# A nanobody against a DUF4377 protein from Bizionia

The surface this nanobody covered was a patch of strands and neighboring loops, rich in aromatic and small greasy side chains, on a DUF4377 domain-containing protein from Bizionia. Every structure and outcome here came from a computer prediction, and none from an experiment.

The target sequence: MKLENILFGLIVLITFSCSHTDATIMYIANEQVDCVGVSPQKCMQIKFNSQDDWTFYYGQIEGFTFETGYYYKLSVSKETMANPPADASSIKYTLVEILEKSTTAID

The starting nanobody: DVQLVESGGGLVHPGGSLRLSCAASGRTSSINAMGWFRQAPGKDREFVAAILLKTEQTYYADSVQGRFTISRDNDKNSVYLQMNSLKPEDTAVYYCAAIVGPYISVYEGFYDYWGRGTQVTVSS

Structure prediction before any mutation:
Amino acid sequence: MKLENILFGLIVLITFSCSHTDATIMYIANEQVDCVGVSPQKCMQIKFNSQDDWTFYYGQIEGFTFETGYYYKLSVSKETMANPPADASSIKYTLVEILEKSTTAID
Amino acid sequence: DVQLVESGGGLVHPGGSLRLSCAASGRTSSINAMGWFRQAPGKDREFVAAILLKTEQTYYADSVQGRFTISRDNDKNSVYLQMNSLKPEDTAVYYCAAIVGPYISVYEGFYDYWGRGTQVTVSS
């Protein structure tokens, strides 16, 4: 019996996926809505849990381009900005990964 | 119904700090954003700061940016306004306000519920 077969089994057990402990799931609805905030704009509609109601998201998600007609499930990271512009949020969300993109609602 | 009660106002020297609190009670599960407005004698009420409770996105008036911080506690029914480096022009009655809809705004007309206000006086 060759020793390599035993070592092969141990190597498989050591592998694991990357950690996203500072990332969170964000769901995005398939259309934007008119909103105001500081000034008239278009807002994405977002939620952090599939069971939540939609809420408006103001501004952009860094690294993400919204396309009307698609629902999204994203992994995003959250950062507090030290010196935001006066008319901008102090919180920045950045795209980590598009987990799903669909023409129908995502659970 | 939603009821908002402000506290933490008072008299403070220029350069000092105060922390305002706003406690929400009643049907609070429908509140999506909370904010602070202020009104000095003889002036219109003006926007100070607001927070969208779910995303924690925050907005500040130019006149308070970098000096004031809006925050919420973990129980989601209270917001705070930490006011640092206070100036005489910050003297006003400060009002807590809440939005039920899925949005936030710097415009007072969007706010559904209002507190009675708390006086902040900055005087040497």

Residues are numbered sequentially along each chain, without an antibody scheme. At each step, a script altered the current lead, initially the starting nanobody, and the variant was compared with that lead. Swapped residues always belong to the binder.

## Step 1: I104→L

We began in CDR3, where I104 lay against target Y58 and hydrogen-bonded to it through its own backbone. With leucine there, the modelled interaction got weaker, and the swap was dropped. The variant could not be placed reliably, so the contacts offered no explanation.

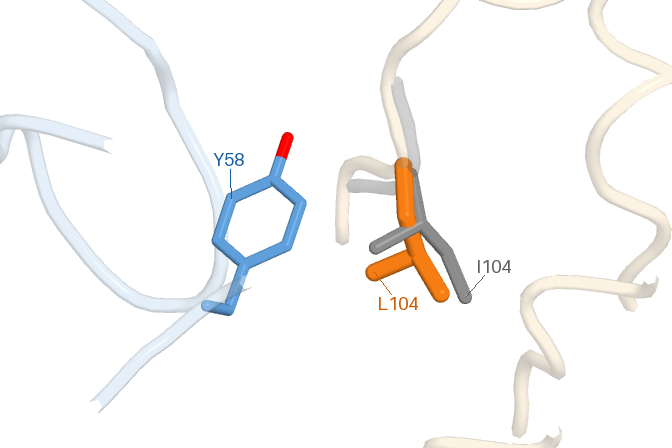
Binder I104→L beside target Y58, with the old side chain gray, the new one orange and the target blue. Throughout, dashed lines are the polar contacts of just the one model drawn; a bond that most other predictions lack is treated as absent in the text.

## Step 2: K54→H

In CDR2, K54 rested on target T55. Histidine left computed binding about where it was, and the lead stood. The ring also reached target T55, suggesting that this contact did not need lysine, though binder F110 lost touch with target V36.

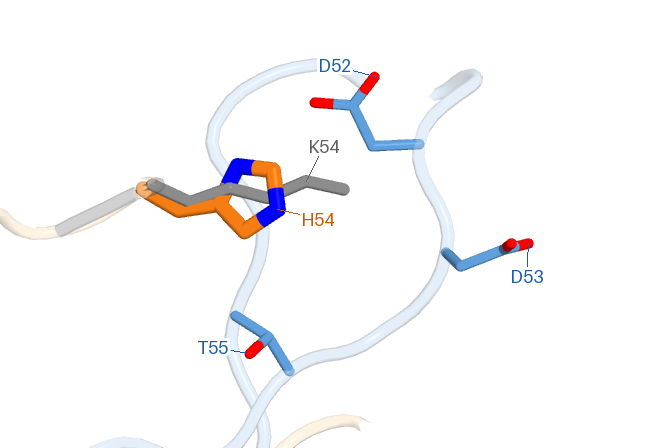
Binder K54→H with target D52, D53 and T55.

## Step 3: G109→S

G109, in CDR3, had no lasting contact with the target. Computed binding went up with serine, and this became the current lead. Serine made no lasting contact either. Being less flexible than glycine, it may have steadied the loop.

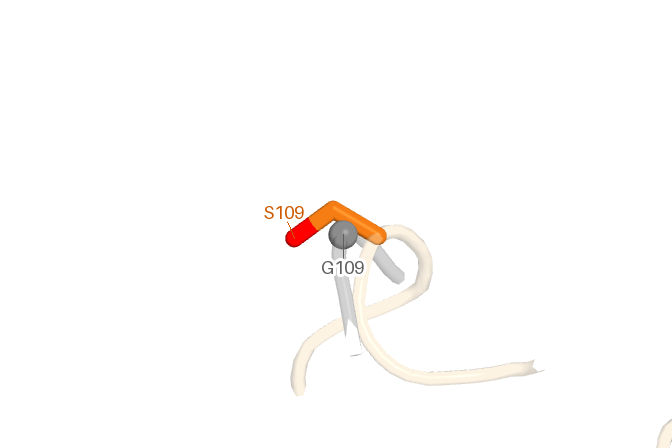
Binder G109→S, with no target residue close enough to draw.

## Step 4: Y107→W

Y107 of CDR3 covered target V36 and V38 and hydrogen-bonded to the V38 backbone. Tryptophan made the modelled interaction much weaker and was discarded. No dependable pose emerged, but the larger ring, which lacks tyrosine's hydroxyl, plausibly fitted these valines poorly.

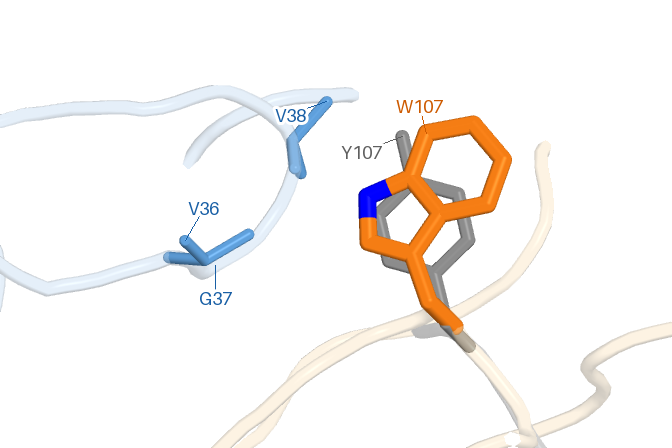
Binder Y107→W with target V36, G37 and V38.

## Step 5: T55→N and P102→Y

Binder T55, in CDR2, touched target I46 and F48 and bonded through its backbone to target Y93. P102, in CDR3, sat on target F56, with backbone hydrogen bonds to it and to target T55.

Together, these swaps sent computed binding sharply down, and neither was kept. The pose became uncertain. Losing threonine's methyl group or proline's rigidity could have mattered, but the effects could not be separated.

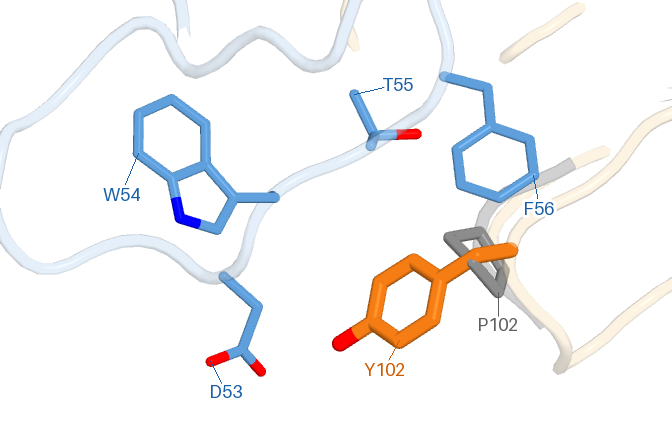
Binder P102→Y, laid onto the earlier design's pose, with target D53, W54, T55 and F56.

## Step 6: Q57→Y

Q57, in CDR2, leaned on target Y57 and hydrogen-bonded to the backbone of target Y58. The modelled interaction got far weaker with tyrosine, so glutamine stayed. The variant's placement was unreliable; perhaps a stiff ring could not reach the backbone as the slender amide had.

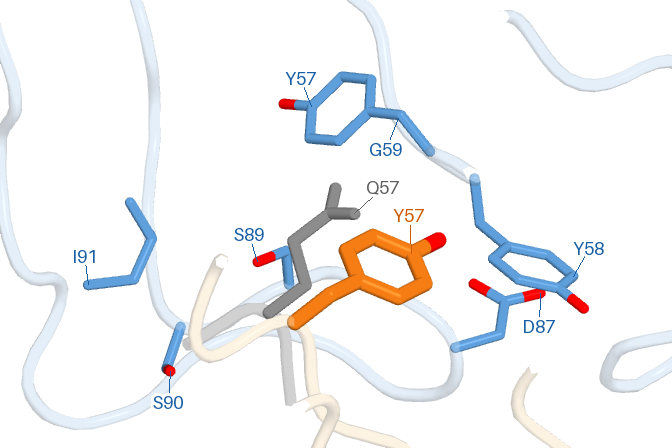
Binder Q57→Y with target Y57, Y58, G59, D87, S89, S90 and I91.

## Step 7: E56→G

Next door, E56 formed a salt bridge with target K78 and touched target I91. Glycine brought a large fall in computed binding and was rejected. No trustworthy pose remained. Removing the side chain presumably cost both the charge pairing and the packing, and may have loosened CDR2.

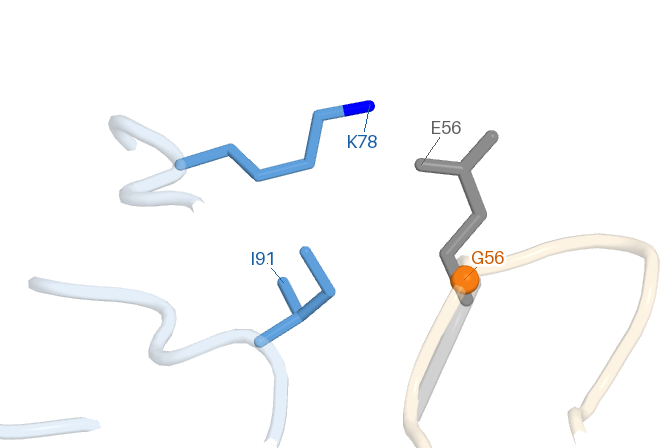
Binder E56→G, laid onto the earlier design's pose, with target K78 and I91.

## Step 8: Y59→I

Y59 of CDR2 lay against target V38 and Y58. With isoleucine, the modelled interaction got stronger, giving a new lead. I59 kept only the V38 contact, and binder Y107 lost its packing and hydrogen bond there. A compact greasy side chain may have suited that valine, but the contacts alone did not explain the gain.

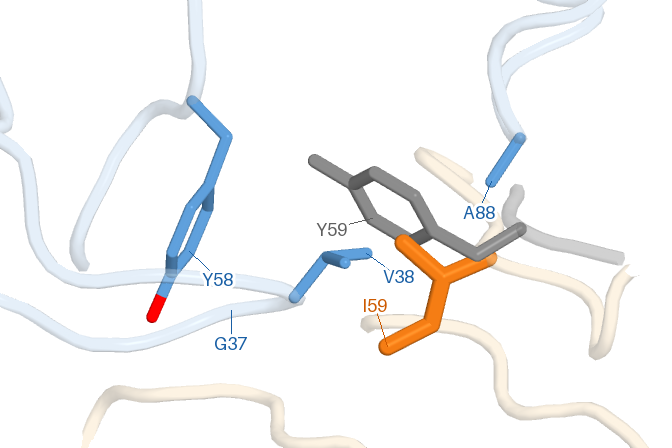
Binder Y59→I with target G37, V38, Y58 and A88.

## Step 9: K54→R and F110→Y

In this lead, K54 only brushed target F48, D52, T55 and Y93, while F110 in CDR3 grazed target V36. Computed binding held roughly level with both swaps, and the lead was unchanged. R54 rested on target T55 and bonded to the backbone of target D53, while Y110 still just grazed V36. The added bond apparently bought little.

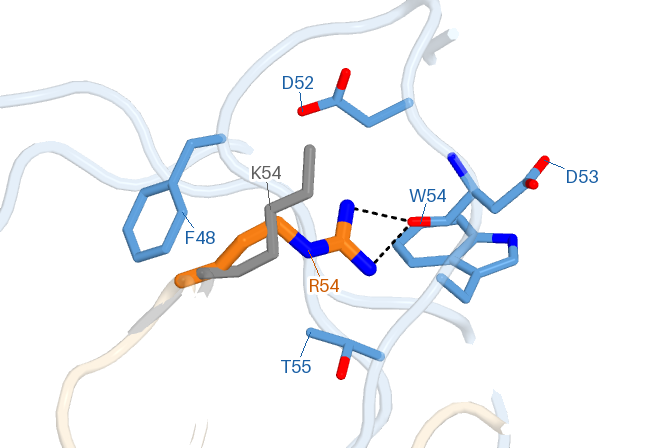
Binder K54→R with target F48, D52, D53, W54 and T55.

## Step 10: T58→S and I59→Q

In CDR2, T58 skimmed target A88, S89 and S90, and I59 touched target V38. The pair made the modelled interaction much weaker and was set aside.

Yet S58 bonded through its backbone to target S89, and Q59 met target G37 and V38, bonding to the latter's backbone. Those bonds may not have repaid the loss of greasy, branched side chains, though neither swap could be blamed individually.

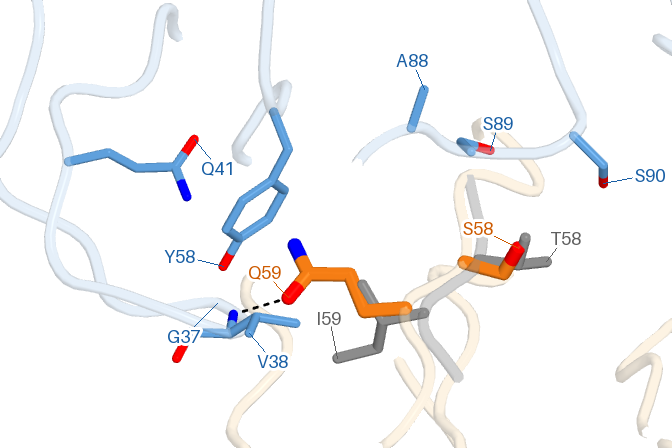
Binder I59→Q and T58→S with target G37, V38, Q41, Y58, A88, S89 and S90.

## Step 11: L52→E

L52, in CDR2, sat against target Y58. Computed binding dropped steeply with glutamate, so leucine remained. E52 traded that contact for a hydrogen bond to target T55. Binder N32 also bonded to T55, and binder I59 reached target G37. The cost of partly burying an unpaired charge probably outweighed these gains.

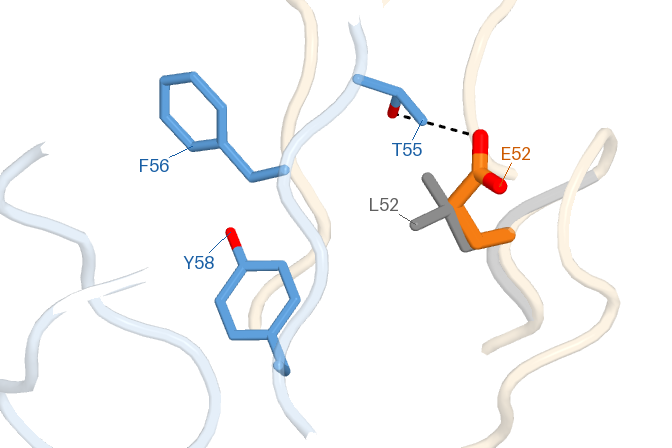
Binder L52→E with target T55, F56 and Y58.

## Step 12: F110→Y

F110, at the fringe of target V36, now became tyrosine on its own. The modelled interaction hardly moved, and the swap was not adopted. Contact with V36 stayed marginal, and the added hydroxyl seemed to find no partner.

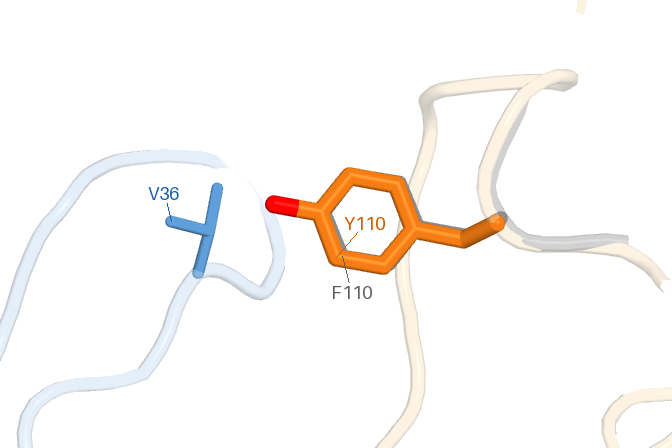
Binder F110→Y beside target V36.

## Step 13: S105→V

S105 of CDR3 lightly touched target V36 and G37. Valine drove computed binding far down and was abandoned. The variant had no convincing pose. A branched side chain without a hydroxyl may have been a poor match so near the target's backbone.

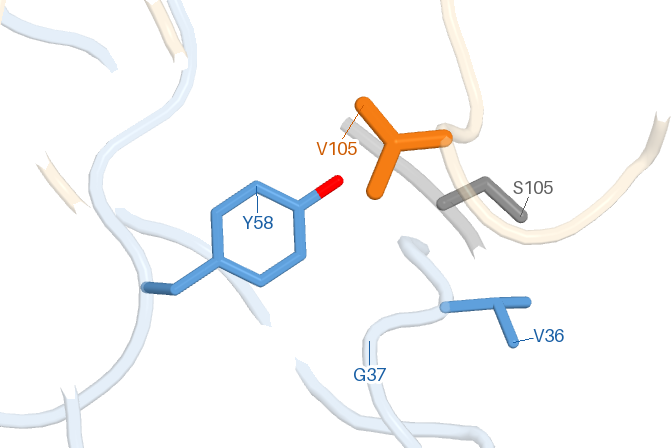
Binder S105→V with target V36, G37 and Y58.

## Step 14: L52→N and I104→L

Both L52 and I104 lay against target Y58, with I104 also bonding to it through its backbone. This time the modelled interaction got stronger, and both swaps entered the lead.

L104 kept isoleucine's contacts, and N52 hydrogen-bonded to target T55. Elsewhere, binder N32 gained a bond to target T55, binder T58 to target S90, and binder S105 to the backbone of target V36. Binder P102 lost its bond to target T55.

Asparagine may have offered glutamate's hydrogen bond without the charge. However, it was never tried alone, and L104 alone had fared worse in the starting design, so the credit belonged to the pair.

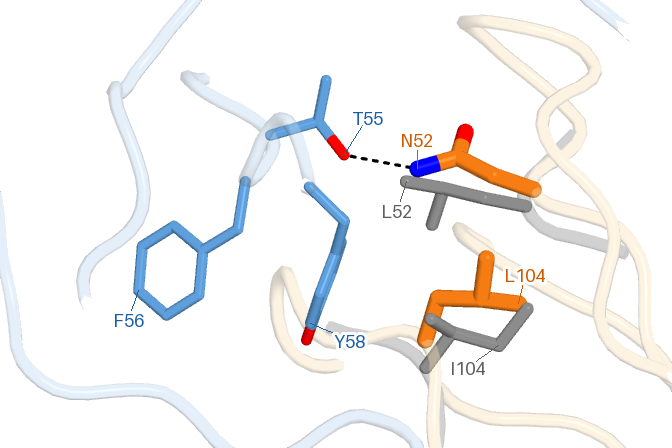
Binder I104→L and L52→N with target T55, F56 and Y58.

## Step 15: V100→R

V100, in CDR3, had no persistent target contact. Arginine made no real difference to computed binding and was not carried forward. It found no steady partner either, probably because this position lay outside the interface.

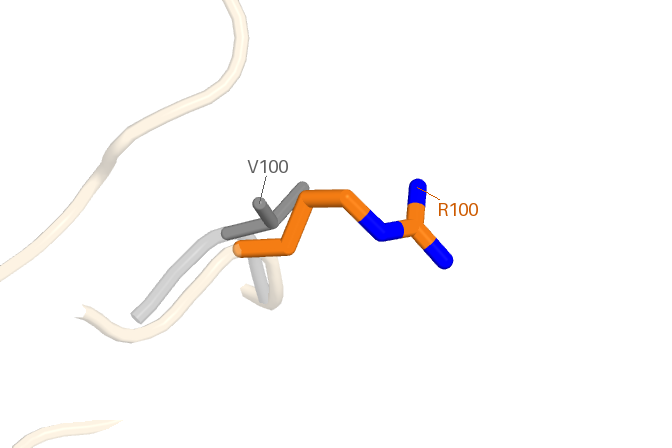
Binder V100→R, with no target residue near enough to show.

## Step 16: K54→R

K54, resting on target T55, was now changed to arginine alone. The modelled interaction stayed about as strong, so lysine was retained. R54 kept that contact and bonded to the backbones of target D53 and W54. At a presumably exposed edge, such bonds may merely have replaced bonds to water.

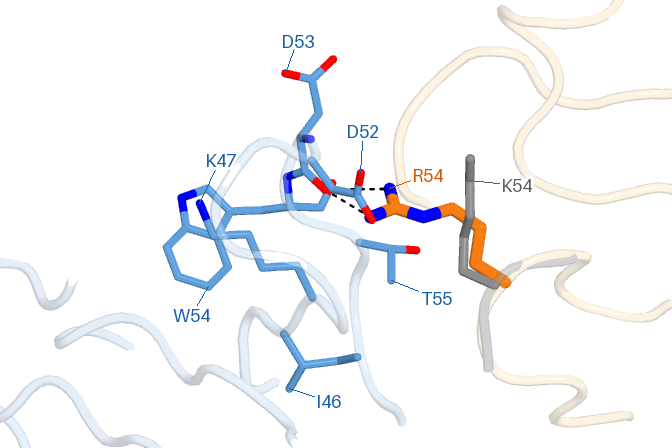
Binder K54→R with target I46, K47, D52, D53, W54 and T55.

## Step 17: F110→W

In the current lead, F110 rested against target V36. Computed binding went down with tryptophan, and phenylalanine stayed. W110 had no steady target contact, and binder Q57 lost touch with target S89. The double ring was perhaps too bulky for a spot that accepted phenylalanine or tyrosine.

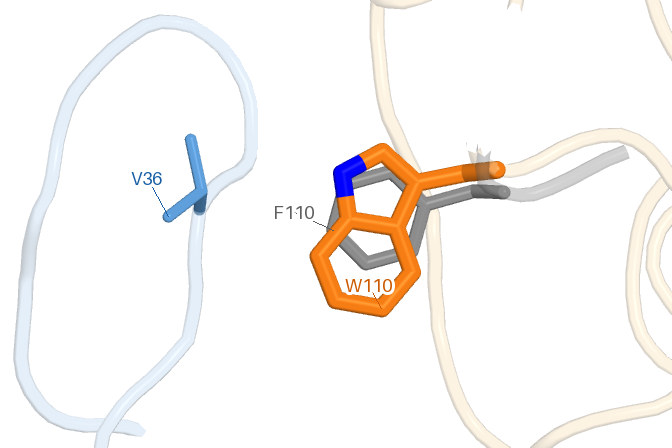
Binder F110→W beside target V36.

## L52→N, Y59→I, I104→L and G109→S together

The best design overall came from step 14. Its modelled interaction was far stronger than the starting nanobody's, and its interface was predicted with confidence.

Its sequence: DVQLVESGGGLVHPGGSLRLSCAASGRTSSINAMGWFRQAPGKDREFVAAINLKTEQTIYADSVQGRFTISRDNDKNSVYLQMNSLKPEDTAVYYCAAIVGPYLSVYESFYDYWGRGTQVTVSS

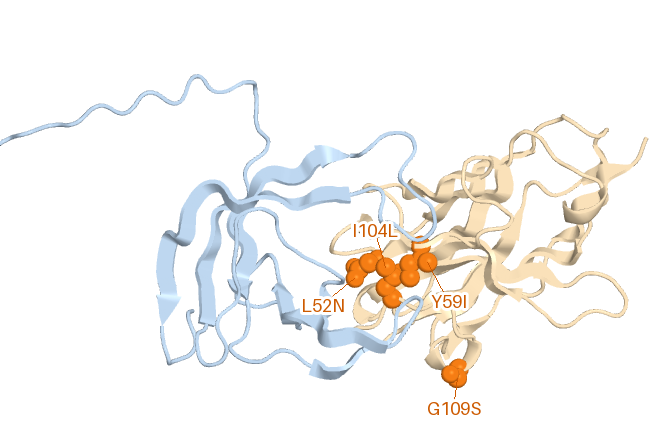
The whole final complex, with the target pale blue, the binder pale orange and side chains differing from the start as orange spheres.

## What this target wants from a binder

The predictions favored an interface carried by CDR2 and CDR3. In CDR2, that meant acidic E56 opposite target K78, a slender Q57 amide reaching the backbone of target Y58, and T55 against target I46. They also favored T58 by target S89 and S90, a compact greasy I59 near target G37 and V38, and neutral N52, paired with L104, bonding to target T55.

In CDR3, the favored design set P102 and Y103 on target F56, and aliphatic L104 on target Y58. Small, polar S105, greasy V106 and aromatic Y107 lined target V36 to V38. Serine was preferred to glycine at 109, despite making no steady contact.

Binder positions 54 and 100 tolerated the swaps tried, and 110 took phenylalanine or tyrosine. The predictions argued against glutamate at 52, glycine at 56, tyrosine at 57, valine at 105 and tryptophan at 107 or 110, as well as the pairs N55 with Y102 and S58 with Q59. Extra hydrogen bonds alone did not reliably raise computed binding.